# Nanobody substitutions against bacterial heat shock protein 15

The surface that this nanobody covers on bacterial heat shock protein 15 is built from short strands, their connecting loops and the beginning of a helix. Exposed aliphatic side chains lie along the strands, with acidic residues to either side. All structures and binding effects described here come from computation rather than measurement.

Target sequence: MAQQHNNSEEKVRLDKWLWAARFFKTRSLATDAITGGKVHLDGQRIKPSKAAQIGQILTIRTGFTERTVVITALAAKRGSATIAQQLYQETPESIEQREQQSKQRQVANLSMSRERGTGRPTKKDRRKLQDWKKGD

Starting nanobody: QVQLVESGGGLVRTGGSLRLSCAASGSISSSYVFKWYRQAPGLQREWIATILTKDRAVYASSVEGRFTGSRENEETVYLYLNNLEPEDTAVYYCEVYDERKNPQYWGQGTQVTVSS

Backbone model:
Amino acid sequence: MAQQHNNSEEKVRLDKWLWAARFFKTRSLATDAITGGKVHLDGQRIKPSKAAQIGQILTIRTGFTERTVVITALAAKRGSATIAQQLYQETPESIEQREQQSKQRQVANLSMSRERGTGRPTKKDRRKLQDWKKGD
Amino acid sequence: QVQLVESGGGLVRTGGSLRLSCAASGSISSSYVFKWYRQAPGLQREWIATILTKDRAVYASSVEGRFTGSRENEETVYLYLNNLEPEDTAVYYCEVYDERKNPQYWGQGTQVTVSS
Repeated sequence: MAQQHNNSEEKVRLDKWLWAARFFKTRSLATDAITGGKVHLDGQRIKPSKAAQIGQILTIRTGFTERTVVITALAAKRGSATIAQQLYQETPESIEQREQQSKQRQVANLSMSRERGTGRPTKKDRRKLQDWKKGD
Repeated sequence: QVQLVESGGGLVRTGGSLRLSCAASGSISSSYVFKWYRQAPGLQREWIATILTKDRAVYASSVEGRFTGSRENEETVYLYLNNLEPEDTAVYYCEVYDERKNPQYWGQGTQVTVSS
């Protein structure tokens, strides 16, 4: 029987967890986001030193994107993107809101491109189409 | 604004099962994340489950494998309690977190008593 099993609870600071889960590229960026009010825990502002706990709900704002996730595992090290995705589950509402905002930004960008008169992005595509017809 | 009503508690023998319900009313939205807590006499409230969707939930290690949470719809979640032990005796509370408004709401709780 192995005597190395420990019941000690792993303690992971929230700033470290956010970095390990790949929400921020560096731990300093995670700390800055927390202190700047971009991260809420169960709806409350928190300090970077707050311990992450399984079952907690985080709202994380990065740029124009907001994600609501539930912590499902703890990690003190930053692994691959696949490992990081196993540390949380994003809520269905959060996913839907991000997708709607992404679609709205794409529509706005197309409208601005068309308005400027440089919205002829198909010059290259039209030439490719013409080449295709010529190759008949 | 939001009202939560837990039900389904009762007296059950060791090894028994119960289904708890939490029904939310008021301004109900898909943005709600439901959580289950319990509080035994003389102890602090213990988080036991967070219910995300119909089929996805996260559990405390003390109940994982024995308890199963599910969400029937936007207003109703269940907690299935299996293989109950006397240590599971507690008042079970439902809480909802509204992703859009950040307020938390609590129910009055439902008593679960597990006898030897």

Residues are numbered sequentially along each chain, without an antibody numbering scheme. Each mutant carries substitutions in the nanobody and is compared with the template, the best design so far.

## 1. S29P+Q104P

The predicted effect of S29P+Q104P is strongly negative. The binder's S29, in CDR1, has no stable target contact, whereas Q104, in CDR3, hydrogen-bonds to the backbone of target D42. The mutant cannot be placed reliably on the target. Proline removes the glutamine amide and restricts the backbone, so either loop may be distorted.

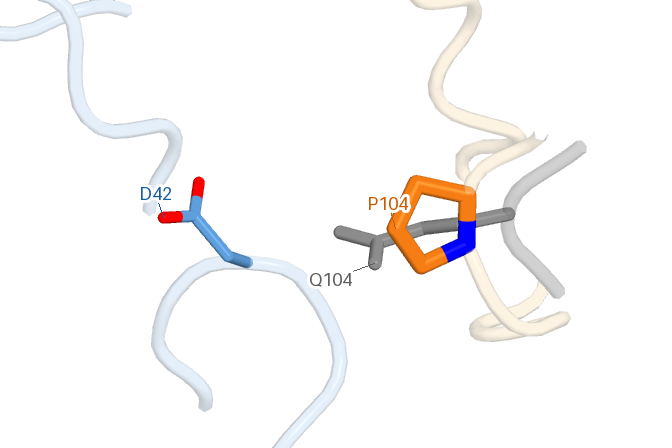
Q104P near target D42, with the old side chain gray, the new one orange and target residues blue. The close-ups each come from a single predicted structure, whose polar contacts are dashed; the text counts only contacts that most of the models share.

## 2. V58T+Y97W

V58T+Y97W ranks far lower than the template. In the starting binder, V58 of CDR2 rests against target T72, and Y97 of CDR3 lies across target D42, G43 and I57. No dependable binding mode emerges for the mutant. Threonine adds polarity to a packing contact and tryptophan needs more room, but their effects cannot be separated.

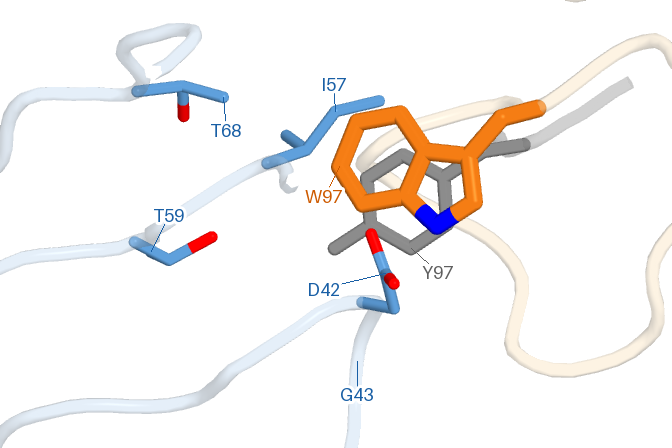
Y97W with target D42, G43, I57, T59 and T68.

## 3. V33F+K35I

The CDR1 pair V33F+K35I is predicted to be very harmful. The binder's V33 originally touches target I57, and K35 forms a salt bridge with target D42. The mutant's placement is uncertain, but isoleucine cannot pair with a carboxylate, and phenylalanine may crowd a site that accommodates valine.

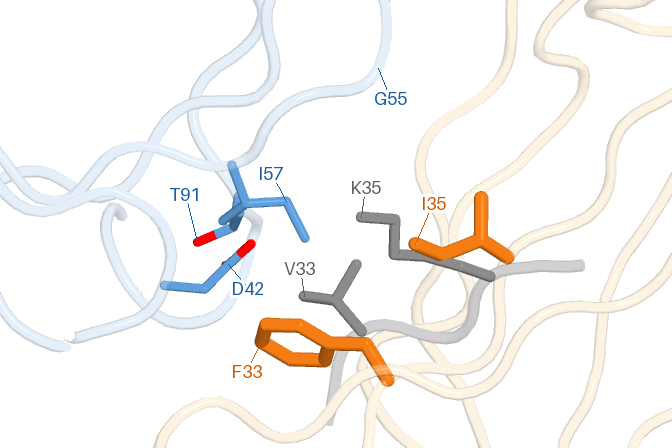
V33F+K35I with target D42, G55, I57 and T91.

## 4. S31K+Y97W

S31K+Y97W underperforms in silico. In CDR1, K31 keeps the serine's contact with target E93 and adds a salt bridge to target E96. W97 still meets target I57 but exchanges D42 and G43 for T68, and the binder's Q104 loses its hydrogen bond to the D42 backbone. The new charge pair apparently fails to compensate for this withdrawal from the D42 loop.

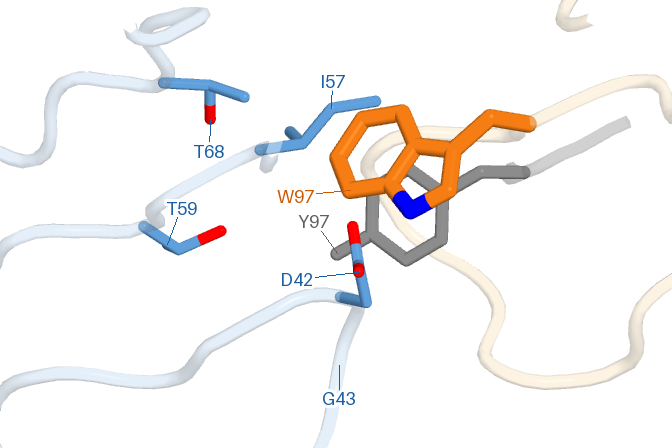
Y97W beside target D42, G43, I57, T59 and T68.

## 5. L52K+Y97I

L52K+Y97I is predicted to weaken binding greatly. The binder's L52, in CDR2, normally sits against target V70 and Q89, while Y97 covers the D42 loop and I57. The model finds no convincing arrangement for the mutant. Lysine plausibly brings an unpaired charge to a nonpolar contact, and isoleucine offers less reach than the tyrosine ring.

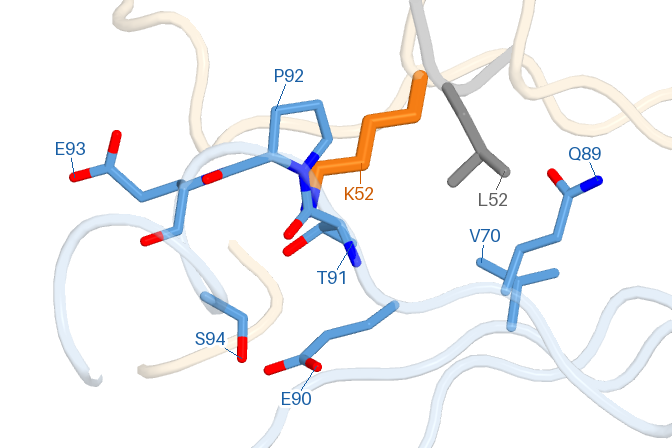
L52K, overlaid on the template's pose, near target V70, Q89 and T91.

## 6. S31A+L52I

S31A+L52I outperforms the template by a wide margin in silico. The partners of the substituted residues are unchanged: A31 touches target E93, and I52 touches target V70 and Q89. Elsewhere, the binder's K35 gains contact with target I57, R56 with T72 and V58 with I54, while N102 loosens from target G43.

These conservative changes seem to seat the binder more closely on the strands. Alanine sheds a hydroxyl, and isoleucine moves a branch nearer the backbone, though neither can be credited alone. Both are carried forward in the new template.

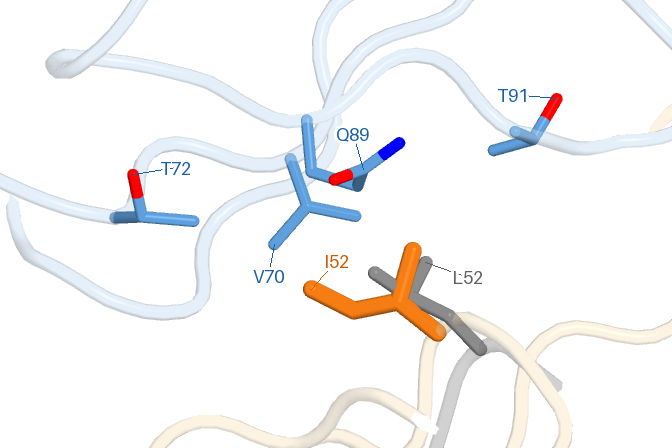
L52I with target V70, T72, Q89 and T91.

## 7. R100Q+N102D

With R100Q+N102D, the design ranks much lower. These CDR3 residues are peripheral in the template, R100 only grazing target E93 and N102 grazing target G43. The mutant has no trustworthy docked structure. Such light contacts explain little, but removing a positive charge and adding a negative one probably suits this acidic surface poorly.

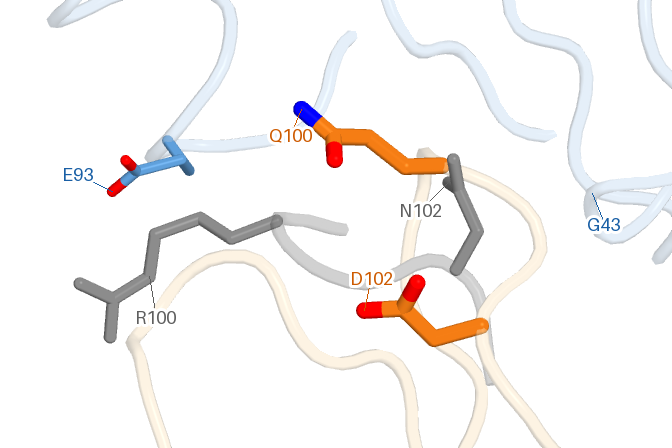
R100Q+N102D, overlaid on the template's pose, near target G43 and E93.

## 8. I52V+T53Y

For I52V+T53Y, both in CDR2, the predicted effect is markedly negative. V52 retains target V70 and Q89, and Y53 adds target Q89 to the threonine's contact with P92. The binder's R56, however, parts from target T72. A smaller side chain beside a much larger one may unsettle the loop, although the contacts hardly account for so large a decline.

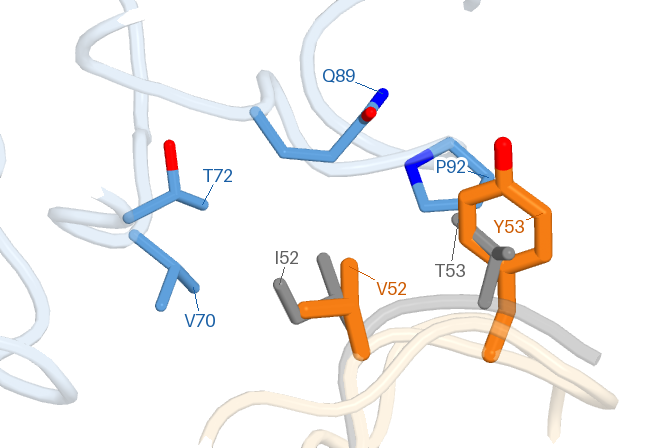
I52V+T53Y with target V70, T72, Q89 and P92.

## 9. E99Y+N102H

E99Y+N102H is predicted to be harmful. In the template's CDR3, E99 hydrogen-bonds to target T68 and T91 and lies against E93. Y99 bonds to T91 and E93 instead, still touching T68, while H102 remains as marginal to target G43 as the asparagine. The binder's Y97 gains a hydrogen bond to the G43 backbone, but A31 loses target E93. The aromatic ring may displace CDR1 from the helix.

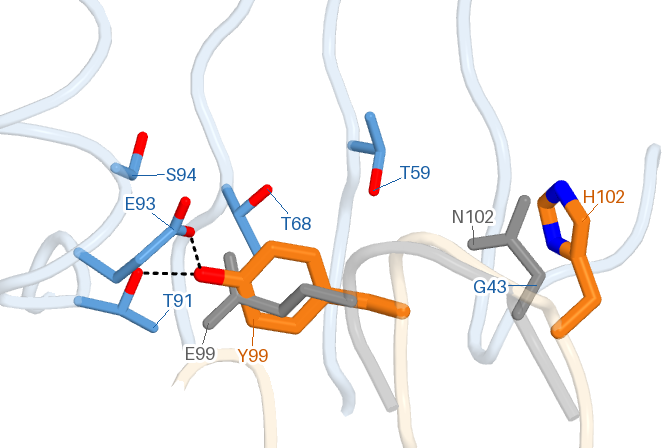
E99Y+N102H with target G43, T68, T91 and E93.

## 10. K35M+T53Q

K35M+T53Q underperforms severely in silico. M35 preserves the lysine's contact with target I57 but cannot form its salt bridge to D42. Q53 still meets target P92, yet the binder shifts and its R56 leaves target T72. Since methionine resembles lysine in shape, the missing charge is a likely cause, though the larger residue at 53 may contribute.

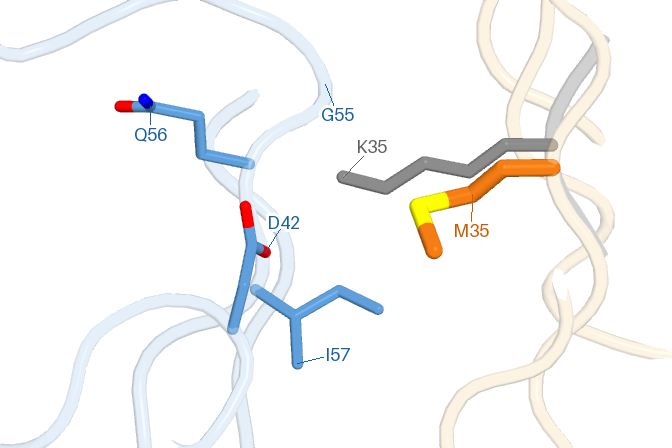
K35M with target D42, G55, Q56 and I57.

## 11. A31E+I52R

A31E+I52R is expected to weaken binding substantially, and the mutant's position on the target is unresolved. Glutamate replaces an alanine that touches target E93, inviting repulsion. Arginine replaces the isoleucine against target V70 and Q89, where, like lysine earlier, it may be too long and too charged.

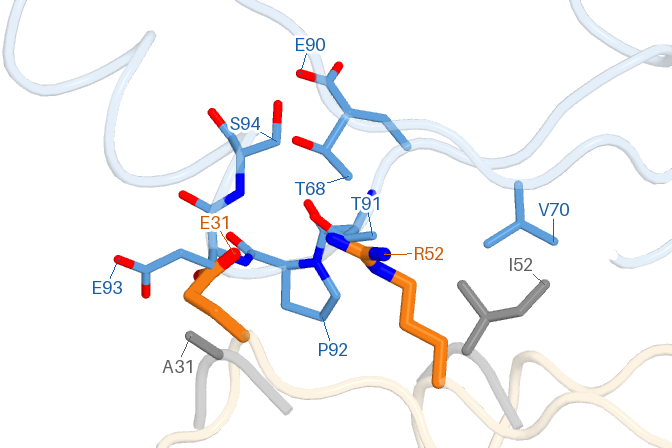
A31E+I52R, overlaid on the template's pose, near target V70, T91 and E93.

## 12. V33T+E99L

The V33T+E99L mutant ranks far below the template. The binder moves, so that T33 meets target T72 instead of I57, and L99 meets target L87 instead of T68, T91 and E93. Its A31, R56 and V58 also lose target E93, T72 and I54, respectively. Leucine cannot reproduce the glutamate's hydrogen bonds, which may help hold the binder in register.

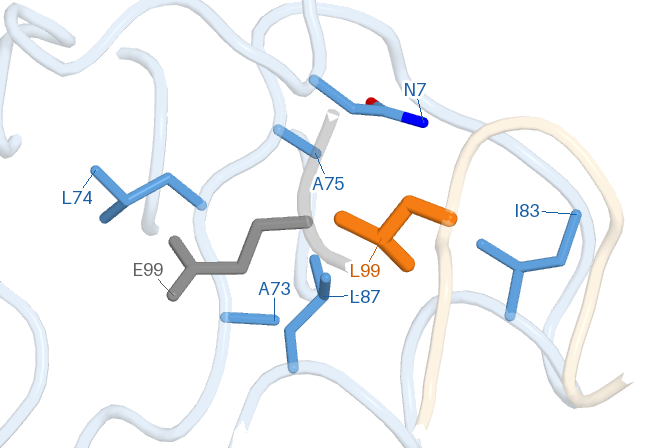
E99L, with the template overlaid on the new pose, near target L74, I83 and L87.

## 13. S30K+K35F

A large negative effect is predicted for S30K+K35F. The binder's S30, in CDR1, only brushes target E93, whereas K35 engages both D42 and I57 of the target. No reliable complex is obtained. Lysine at 30 might in principle complement E93, so the more plausible liability is phenylalanine, which brings bulk and no charge to D42.

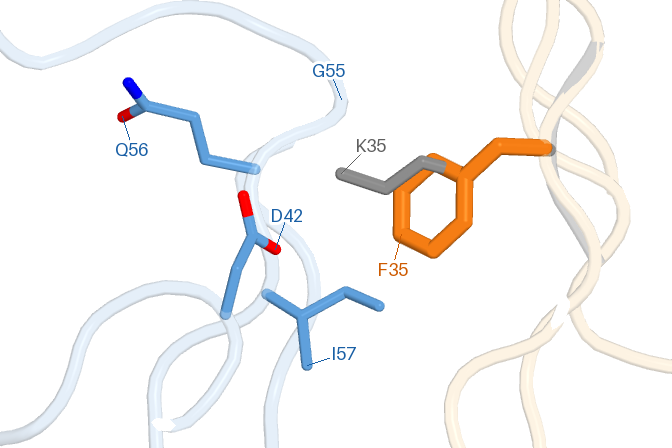
K35F, overlaid on the template's pose, near target D42, G55, Q56 and I57.

## 14. R56Q+E99Y

R56Q+E99Y ranks lower than the template. In CDR2, Q56 keeps the arginine's hydrogen bond to target Q89 but no longer reaches T72. Y99 touches target I57, T68 and T91 and bonds to T91 and E93, without the glutamate's bond to T68. The binder's A31 again loses target E93. That loss accompanies both E99Y mutants, suggesting that tyrosine interferes with CDR1.

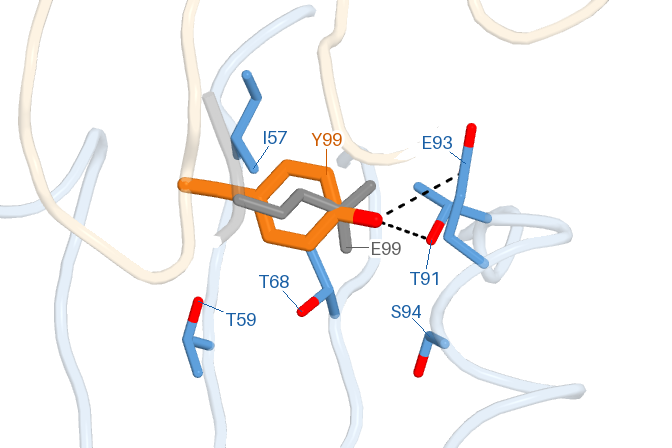
E99Y with target I57, T68, T91 and E93.

## 15. N102R+P103Q

N102R+P103Q is predicted to strengthen binding. Where the binder's N102 merely skims target G43, R102 extends to a salt bridge with target E66. Position 103, also in CDR3, makes no persistent target contact as either proline or glutamine, and the binder's E99 gives up its hydrogen bond to target T68.

The new charge pair is the likeliest source of the gain, although removing proline may also free the loop to adjust. Both substitutions join the template.

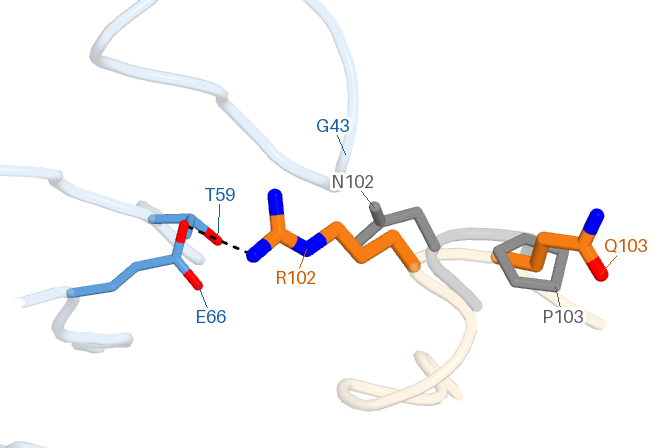
N102R+P103Q with target G43, T59 and E66.

## 16. V33M+K35A

In silico, V33M+K35A underperforms badly. M33 extends the valine's contact with target I57 to V70 and T91, but A35 reaches neither D42 nor I57. The binder's T50, in CDR2, also loses its hydrogen bond to the target G55 backbone and its packing against G55 and V70. The added nonpolar contact apparently cannot replace these interactions, and methionine may itself push T50 away.

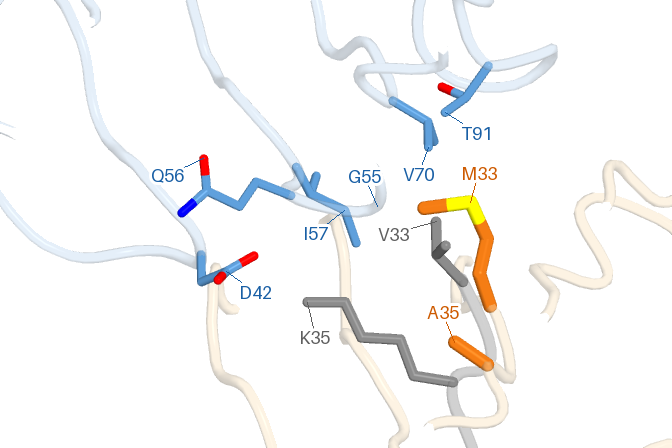
V33M+K35A with target D42, G55, I57, V70 and T91.

## 17. V33T+Y97I

The predicted effect of V33T+Y97I is negative. T33 stays against target I57, and I97 keeps target D42 and I57 but loses G43. The binder's K35 gains a hydrogen bond to the target G55 backbone, and its T50 gains contact with I57. However, the binder's E95 now lies close to target D42. Repulsion between these carboxylates, together with poorer coverage of the loop, may outweigh the gains.

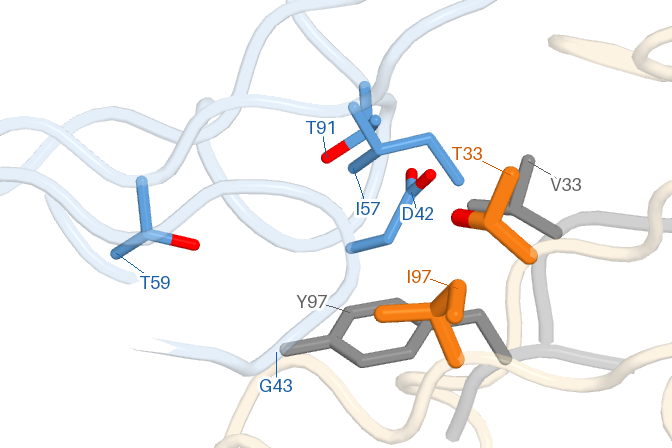
V33T+Y97I with target D42, G43, I57, T59 and T91.

## 18. S30D+R100T

S30D+R100T is predicted to be highly harmful. In the current template, R100 forms a salt bridge with target E93, which the binder's S30 lightly touches. Neither D30 nor T100 holds a target contact, and the binder adopts a different pose. Both substitutions make the binder more negative near E93, probably disfavoring the original arrangement.

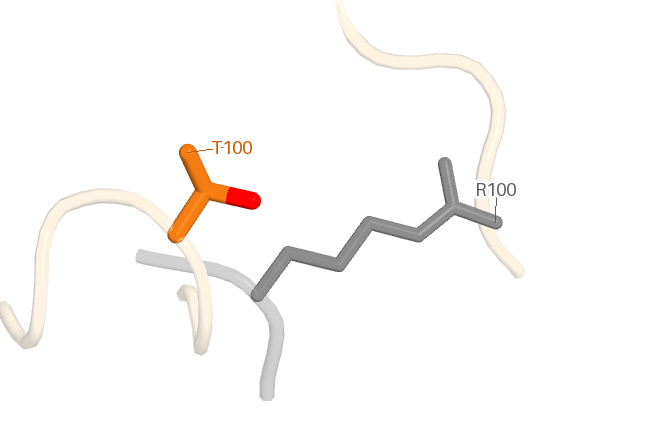
R100T, with the template overlaid on the new pose and no target residue close enough to be drawn.

## The resulting design

The best design is mutant 15, which carries S31A+L52I+N102R+P103Q relative to the start. It ranks far higher than the starting nanobody, and its interface is predicted with confidence.

Final nanobody: QVQLVESGGGLVRTGGSLRLSCAASGSISSAYVFKWYRQAPGLQREWIATIITKDRAVYASSVEGRFTGSRENEETVYLYLNNLEPEDTAVYYCEVYDERKRQQYWGQGTQVTVSS

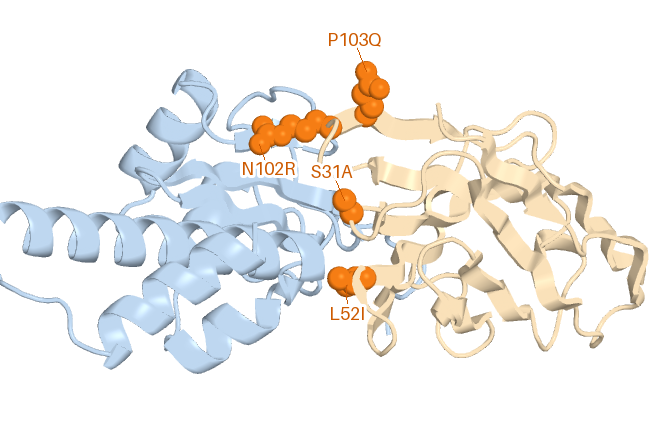
The final complex, with the target pale blue, the binder pale orange and side chains that differ from the start as orange spheres.

## What the target asks of a binder

The predictions favor long, positively charged side chains facing the target's acids: binder K35 at D42, R100 at E93 and R102 at E66. Every mutant that replaces K35 or R100 ranks far lower, although each also carries a second substitution.

Between these charges, the predictions favor a close fit to the strands. Compact aliphatic residues serve here, with binder V33 on target I57, I52 on V70 and Q89, and V58 on I54 and T72. The binder's framework W47 covers target I54 and G55, and its Y97 spans D42, G43 and I57. Small residues suit the start of the helix, with binder A31 at E93 and T53 at P92. Hydrogen bonds run from binder T50 to the G55 backbone, from R56 to T72 and Q89, and from E99 to T91.

Because substitutions are tested in pairs, the cautions are inferences. The predictions argue against charge at binder position 52, extra bulk at 33 and 53, new acids at 30, 31 and 102, and replacing Y97 or E99. They also disfavor gaining a local contact at the cost of the fit of neighboring loops.